Shaping a nanobody against an acidic site on a DUF6924 protein

A site that mixes acidic loops with exposed hydrophobic side chains poses a chemical problem: a binder must cover the greasy parts without leaving nearby charges and backbone groups stripped of water and unpaired. Here the site belongs to a DUF6924 domain-containing protein from Actinomycetes, and the binder is a nanobody. All structures and outcomes described are computed predictions, not laboratory measurements.

Target sequence: MALPEPEDLTSLVLRTDFSSDAAWEGVRAAIDGSDEYRHATYVSDRSFSGVSVQALVDADAAADDDDKLCYLFVADTITMTDEEHPLLAVDLYDEPGRTFRVPPHWYADISANLTIANMDFAEFADAVDASGTFRGFDGG

Starting nanobody: QLQLVESGGGLVQAGGSLRLSCTASGSFYLQGWFRQGPGKEREFVAVISSSSGSTYYVDSVKGRFTISRDNAKNTLYLQMNSLKSEDTAVYYCAARKSRRDKFDYWGKGTRVTVSS

Modelled complex:
């Protein structure tokens, strides 16, 4: 399994739940509504249906070096069904398999900083609330 | 080996303009500018993709700074207009060689001082 390549200056948003196209469209609309720079490459390919975090980590580890990613975002069943539509951010580089939840209105800031390597994945992942969801840095 | 050399820094009055240059000796995925003000941590300023020409800016410089490239000269520019005292910093050119890399290549920096 090869991971899709995102467009320049964007992050991969990979769909893994295919139970509702309307839910997927709602997730994309929520992200696009707060993302002036279009920091997302959306991939809706049924071959990724139900793919686990570990399978994504393994796929990236097996890729040629030029094709490896440092991270991605997953739109899974929780993303589709929860009213907040929280994406799953997945580390593929510093701590492969580490995750945290991202509400769509934080996507653009997180995506931009990870895409340009201005901040590390852990900086966001360490700042999550008790539910494992990023809600911003205190005072920021 | 990718090498980066900045130039163009100097002293300028608030409201003024400067253009920074960065000459590179290699190929890369992204090239950009970072800055470090007195007593502050280094912060992102602007980035440009080598292939698409897509750009991204930190909000505090949007509309005032323009990043660009001359691919024939392998040179990165930062046009800085409407300078403020808060823009006083050492400006660093930096590059990412591939999507898997971080910004691992850095110039030595060029100092910009904005006086009121």
């Amino acid at each position: 399994m090869a991971l899709p390549e995102p467009e320049d200056l964007t992050s991969l948003v990979l769909r893994t739940d295919f139970s509702s196209d309307a839910a997927w469209e709602g997730v994309r609309a929520a992200i696009d509504g707060s993302d002036e720079y279009r920091h997302a490459t959306y991939v809706s390919d049924r071959s990724f249906s139900g793919v686990s975090v570990q399978a994504l980590v393994d796929a990236d580890a097996a890729a040629d070096d030029d094709d490896k990613l440092c991270y991605l975002f997953v739109a899974d069943t929780i993303t589709m069904t929860d009213e907040e539509h929280p994406l799953l951010a997945v580390d593929l580089y510093d701590e492969p398999g580490r995750t945290f939840r991202v509400p769509p209105h934080w996507y653009a800031d997180i995506s931009a900083n990870l895409t340009i390597a201005n901040m590390d994945f852990a900086e966001f992942a360490d700042a999550v609330d008790a539910s494992g969801t990023f809600r911003g840095f205190d005072g920021g | 080996q990718l090498q980066l050399v900045e130039s163009g820094g100097g002293l300028v009055q608030a409201g003024g303009s400067l253009r920074l240059s960065c000459t590179a000796s290699g190929s890369f995925y992204l090239q950009g500018w970072f800055r470090q003000g007195p007593g502050k941590e280094r912060e992102f300023v602007a980035v440009i993709s080598s292939s698409s020409g897509s750009t991204y800016y930190v909000d505090s410089v949007k509309g005032r700074f323009t990043i660009s490239r001359d691919n024939a000269k392998n040179t990165l520019y930062l046009q800085m207009n409407s300078l403020k005292s808060e823009d006083t910093a050492v400006y660093y050119c930096a590059a990412r060689k591939s999507r898997r890399d971080k910004f691992d290549y850095w110039g030595k920096g060029t100092r910009v001082t904005v006086s009121s």

Numbering runs sequentially along each chain, not by an antibody scheme, and every swap is in the binder. At the start, binder K62, R99, R100 and K102 pair with target acids, several binder serines surround target D8, and binder F44, Y56 and F103 rest against target I116.

Trial 1 makes the swap S49->A, at a serine that touches and hydrogen bonds to target D8. The predicted effect is positive, and this becomes the best design so far. Alanine gives up the bond but lies against both D8 and L9, suggesting that a small nonpolar group suits the edge of that target leucine.

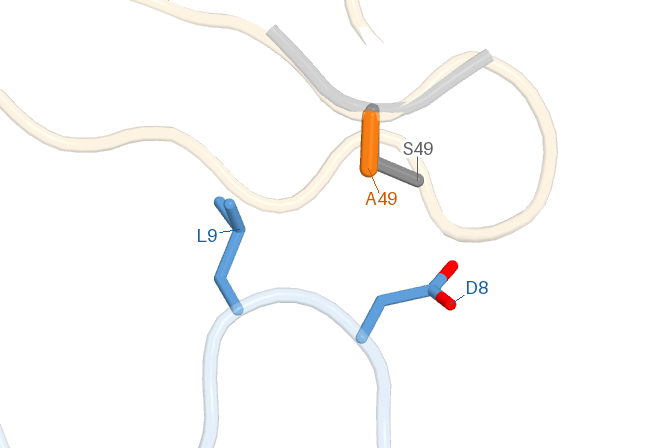
S49->A beside target D8 and L9, with the old side chain gray, the new one orange and target residues blue. In every panel, a dashed line is a polar contact in that particular model; the description keeps to bonds found in a majority of the models.

Trial 2 tries F103->R, where the phenylalanine rests on target I116. The predicted effect is strongly negative, and the binder has no reliable placement. A charged group is probably a poor cover for this hydrophobic helix residue.

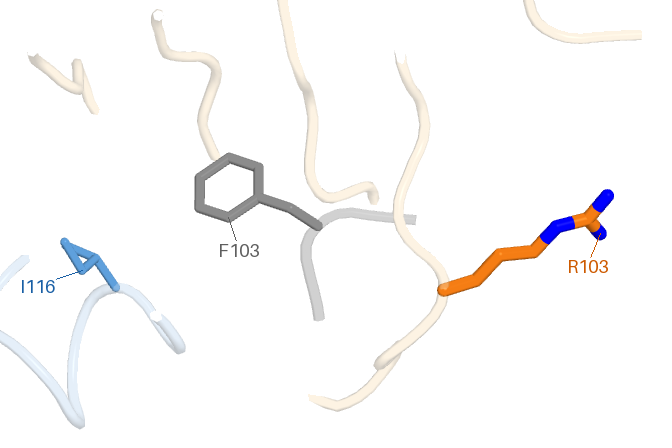
F103->R near target I116, overlaid on the earlier design's pose.

Trial 3 combines L30->N, T55->V and R99->I. L30 contacts target L9, T55 grazes L9 and Y37, and R99 forms salt bridges with target E5 and D8 and bonds to the P6 backbone. The result is a large negative predicted effect, with no dependable pose. Lost charge pairing and lost packing could both contribute.

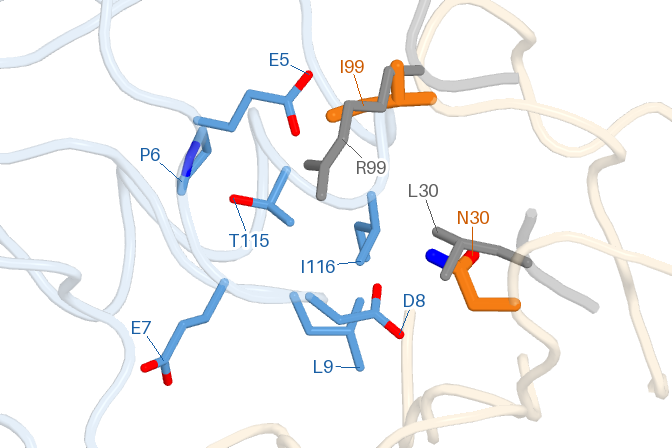
R99->I and L30->N among target E5, P6, D8, L9 and T115.

Trial 4 makes T55->M, Y56->I and R99->W. Alongside the lightly engaged T55 and salt-bridging R99, this alters a tyrosine lying against target Y37, H39 and A112. The predicted effect is neutral, and the swaps are not kept. M55 skims target L9, I56 meets L9, A112 and T115, and W99 leans on D65 and D66. New packing may offset the lost polar contacts, which include the bridge from binder R100 to target D60.

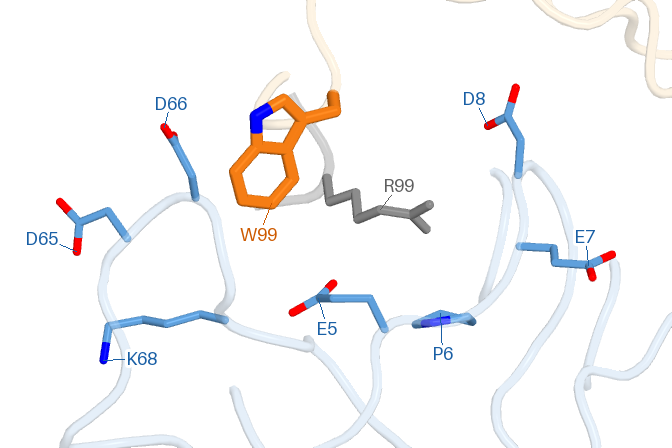
R99->W with target E5, D8, D65 and D66.

Trial 5 pairs V47->Y with Y56->F. The valine touches target L9, and the tyrosine covers target Y37, H39 and A112. The predicted effect is sharply negative, leaving the pose uncertain. A ring at 47 may crowd the interface, though the missing hydroxyl at 56 cannot be excluded as a cause.

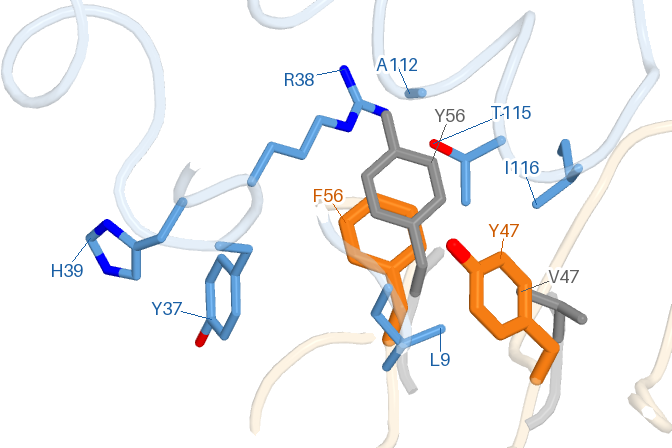
Y56->F and V47->Y near target L9, Y37, H39 and A112.

Trial 6 tests R99->Y alone, at the arginine paired with target E5 and D8. Here the predicted effect is negative. Tyrosine settles against target P6 and L69, which apparently does not repay the lost salt bridges.

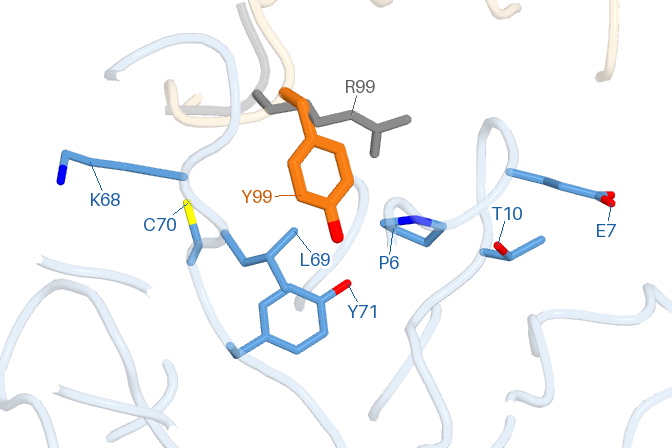
R99->Y beside target P6, K68 and L69.

Trial 7 brings together S51->K, Y56->V and K102->Y. S51 brushes target D8, Y56 covers the patch around target Y37, and K102 touches target A117 while pairing with D120. The predicted effect is strongly negative, and no trustworthy pose emerges. Losing a salt bridge while shrinking a packing residue is a plausible cause.

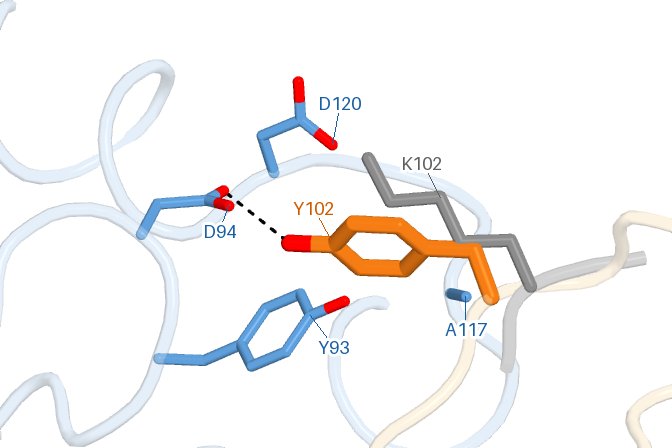
K102->Y with target Y93, D94, A117 and D120.

Trial 8 makes R99->F and R100->K. R99 pairs with target E5 and D8, while R100 bridges to target D60, lies along K68 and Y93, and hydrogen bonds with L69 and Y93. A large negative effect is predicted, without a settled pose. Lysine keeps the charge but lacks arginine's broad hydrogen-bonding end, which may compound the loss at 99.

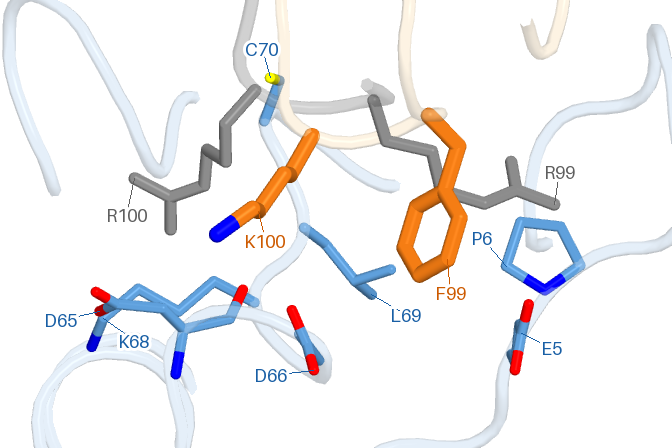
R100->K and R99->F near target E5, P6, K68 and L69.

Trial 9 introduces Y56->S, R100->S and F103->A, at residues engaging the target around Y37, D60 and I116, respectively. The predicted effect is heavily negative, and the binder cannot be placed with confidence. Shortening all these side chains probably removes too much contact surface.

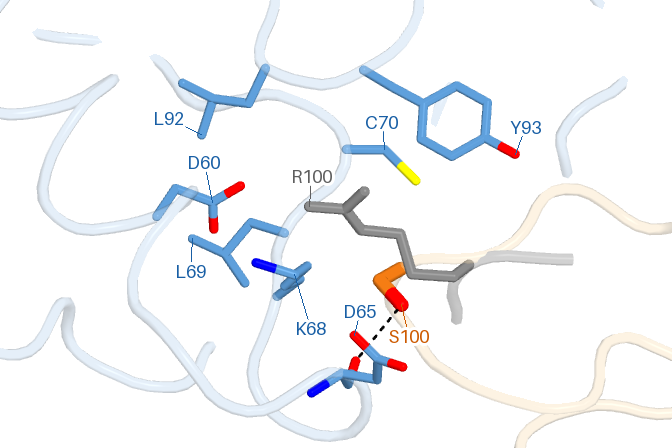
R100->S with target D60, K68, L69 and Y93.

Trial 10 tries A49->D and Y56->W. The alanine sits against target D8 and L9, and the tyrosine against Y37, H39 and A112. The predicted effect is strongly negative, with the pose unresolved. Aspartate may repel target D8, and tryptophan may be too bulky.

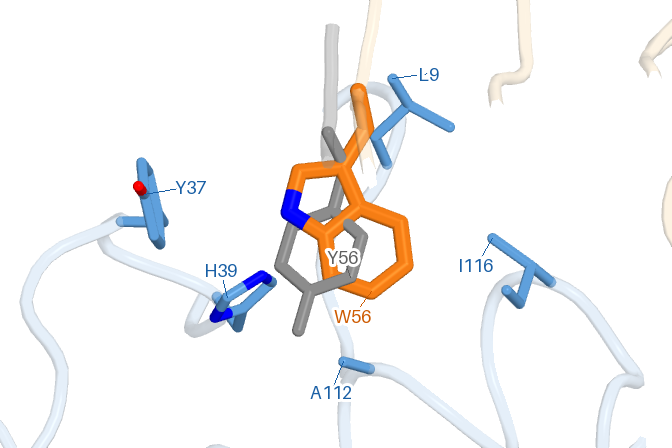
Y56->W among target L9, Y37, H39, A112 and I116.

Trial 11 combines T55->L and R96->M. T55 grazes target L9 and Y37, and R96 hydrogen bonds to the backbone of target T115. The predicted effect is strongly positive, and both swaps enter the best design so far. L55 remains peripheral, M96 lies against target I116, and binder Y29 gains contacts with target D8 and the L9 backbone. Better hydrophobic cover may help, outweighing the loss of the bridge from binder R100 to target D60.

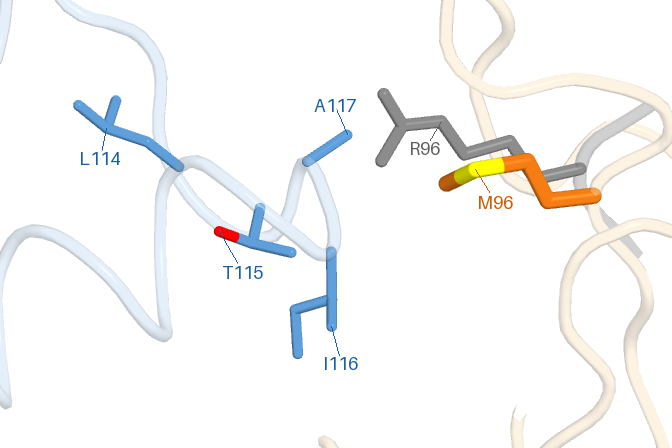
R96->M beside target T115, I116 and A117.

Trial 12 makes Y29->S, S54->T and L55->I. Y29 touches target D8 and bonds to the L9 backbone, S54 rests on L9, and L55 skims L9 and Y37. The predicted effect is large and negative, with no reliable pose. Removing the ring may cost its contacts, and adjacent side chains branched near the backbone may fit badly.

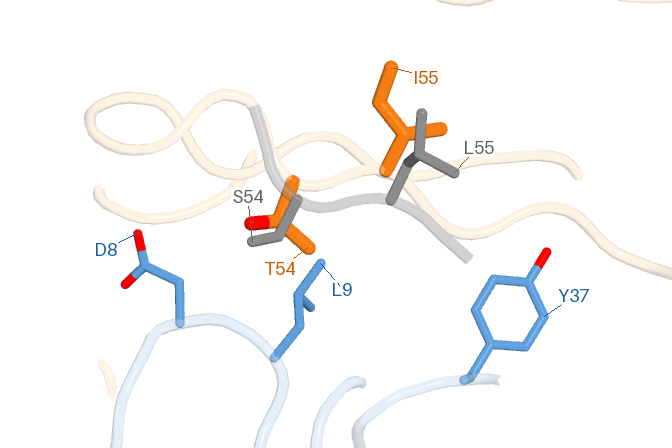
S54->T and L55->I near target D8, L9 and Y37.

Trial 13 pairs M96->R with F103->W, at residues that both contact target I116. The predicted effect is negative. R96 and W103 bond to the backbones of target T115 and I116, respectively, and both touch A117, while binder Y29 loses its contacts. The new bonds seem not to make up for the packing given away.

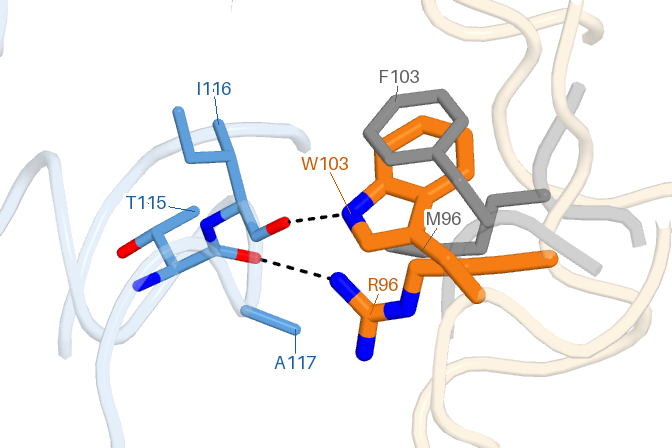
M96->R and F103->W with target T115, I116 and A117.

Trial 14 isolates M96->R, replacing the methionine on target I116. This too has a negative predicted effect. Arginine bonds to the target T115 backbone instead, so in this setting nonpolar contact appears more valuable, and methionine likely supplies at least part of the gain in trial 11.

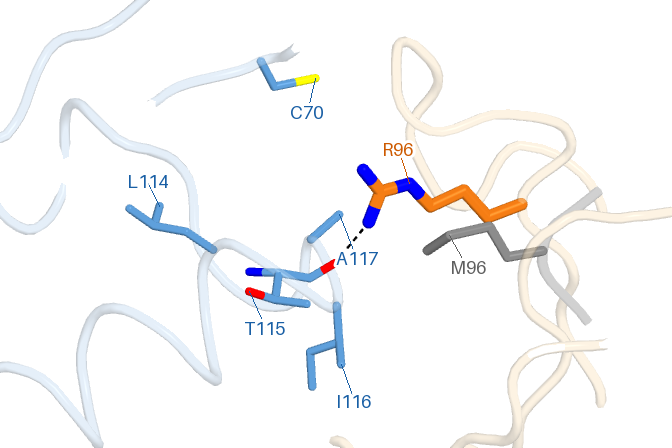
M96->R near target L114, T115, I116 and A117.

Trial 15 tries Q31->I, S54->A and L55->T. Q31 has no consistent target partner, S54 rests on target L9, and L55 brushes L9 and Y37. The predicted effect is roughly neutral, so the best design so far stands. I31 stays out of steady contact, and A54 and T55 touch only lightly, which may explain the tolerance.

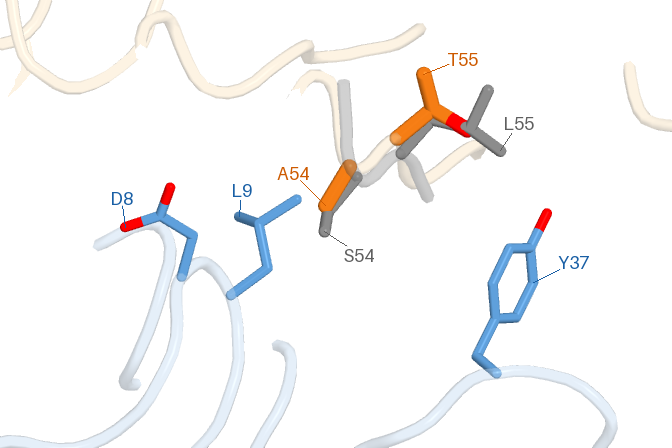
S54->A and L55->T beside target D8, L9 and Y37.

Trial 16 makes L30->N and S54->N, both at residues lying against target L9. The predicted effect is strongly negative. Both asparagines still reach L9, and N54 bonds to the target D8 backbone, but binder S52 loses its hold on D8 and binder Y29 its bond to L9. Polar amides pressed against a leucine may disturb this network.

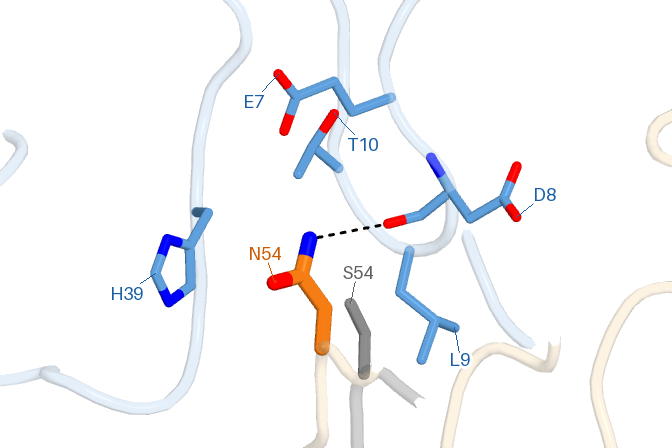
S54->N with target D8, L9 and H39.

Trial 17 combines L30->Q, M96->R and F103->W. L30 contacts target L9, and the other two contact target I116. The predicted effect is positive, and all three swaps are kept. Q30 and R96 both bond to the target T115 backbone, W103 bonds to the I116 backbone, and R96 and W103 touch A117. Only Q30 separates this variant from trial 13, so it makes the difference in this setting. Glutamine, longer than asparagine, probably reaches far enough to complete a set of backbone bonds.

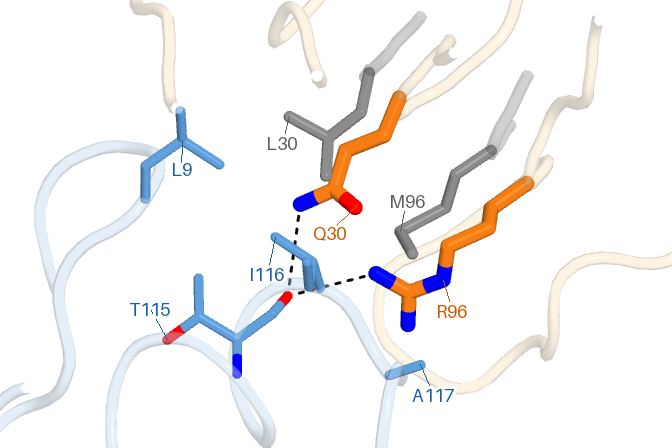
M96->R and L30->Q among target L9, T115, I116 and A117.

The trial 17 design is the best overall and ranks far above the start in the predictions. It differs from the start by L30->Q, S49->A, T55->L and F103->W.

Its sequence: QLQLVESGGGLVQAGGSLRLSCTASGSFYQQGWFRQGPGKEREFVAVIASSSGSLYYVDSVKGRFTISRDNAKNTLYLQMNSLKSEDTAVYYCAARKSRRDKWDYWGKGTRVTVSS

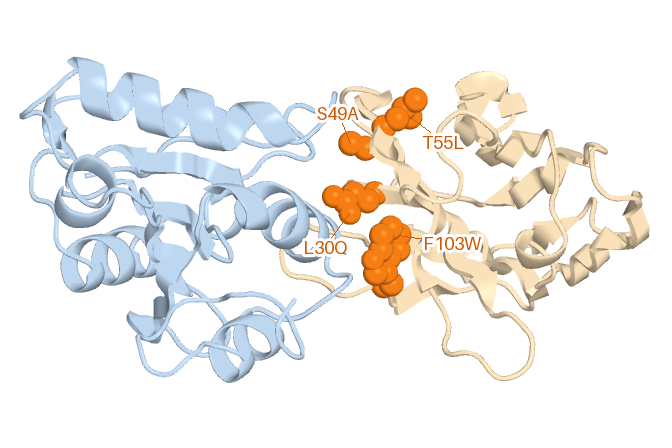
The whole final complex, with the target pale blue, the binder pale orange and side chains that differ from the start as orange spheres.

The predictions favor a binder that meets this target's acids with positive side chains: binder K62 at target E36, R99 at E5, R100 at D60 and K102 at D120. Around target D8 and L9 they favor small binder residues, with V47, A49 and S54 providing packing and S51 and S52 hydrogen bonds. Binder F44 covers target I116, and binder Y56 covers target Y37, H39 and A112.

Along target T115 to A117, two arrangements do well: a nonpolar one with binder L30, M96 and F103, and a higher-ranked one in which Q30, R96 and W103 bond to the target backbone. Both keep an aromatic residue at 103. The clearest things to avoid are arginine at 103 and trading the arginine at 99 for tyrosine. Combined swaps also caution, less directly, against asparagine at 30, bulk at 47, an acid at 49 and replacing R100 or K102. They say the same of most replacements for Y56, where only isoleucine appears in a variant that holds its ground.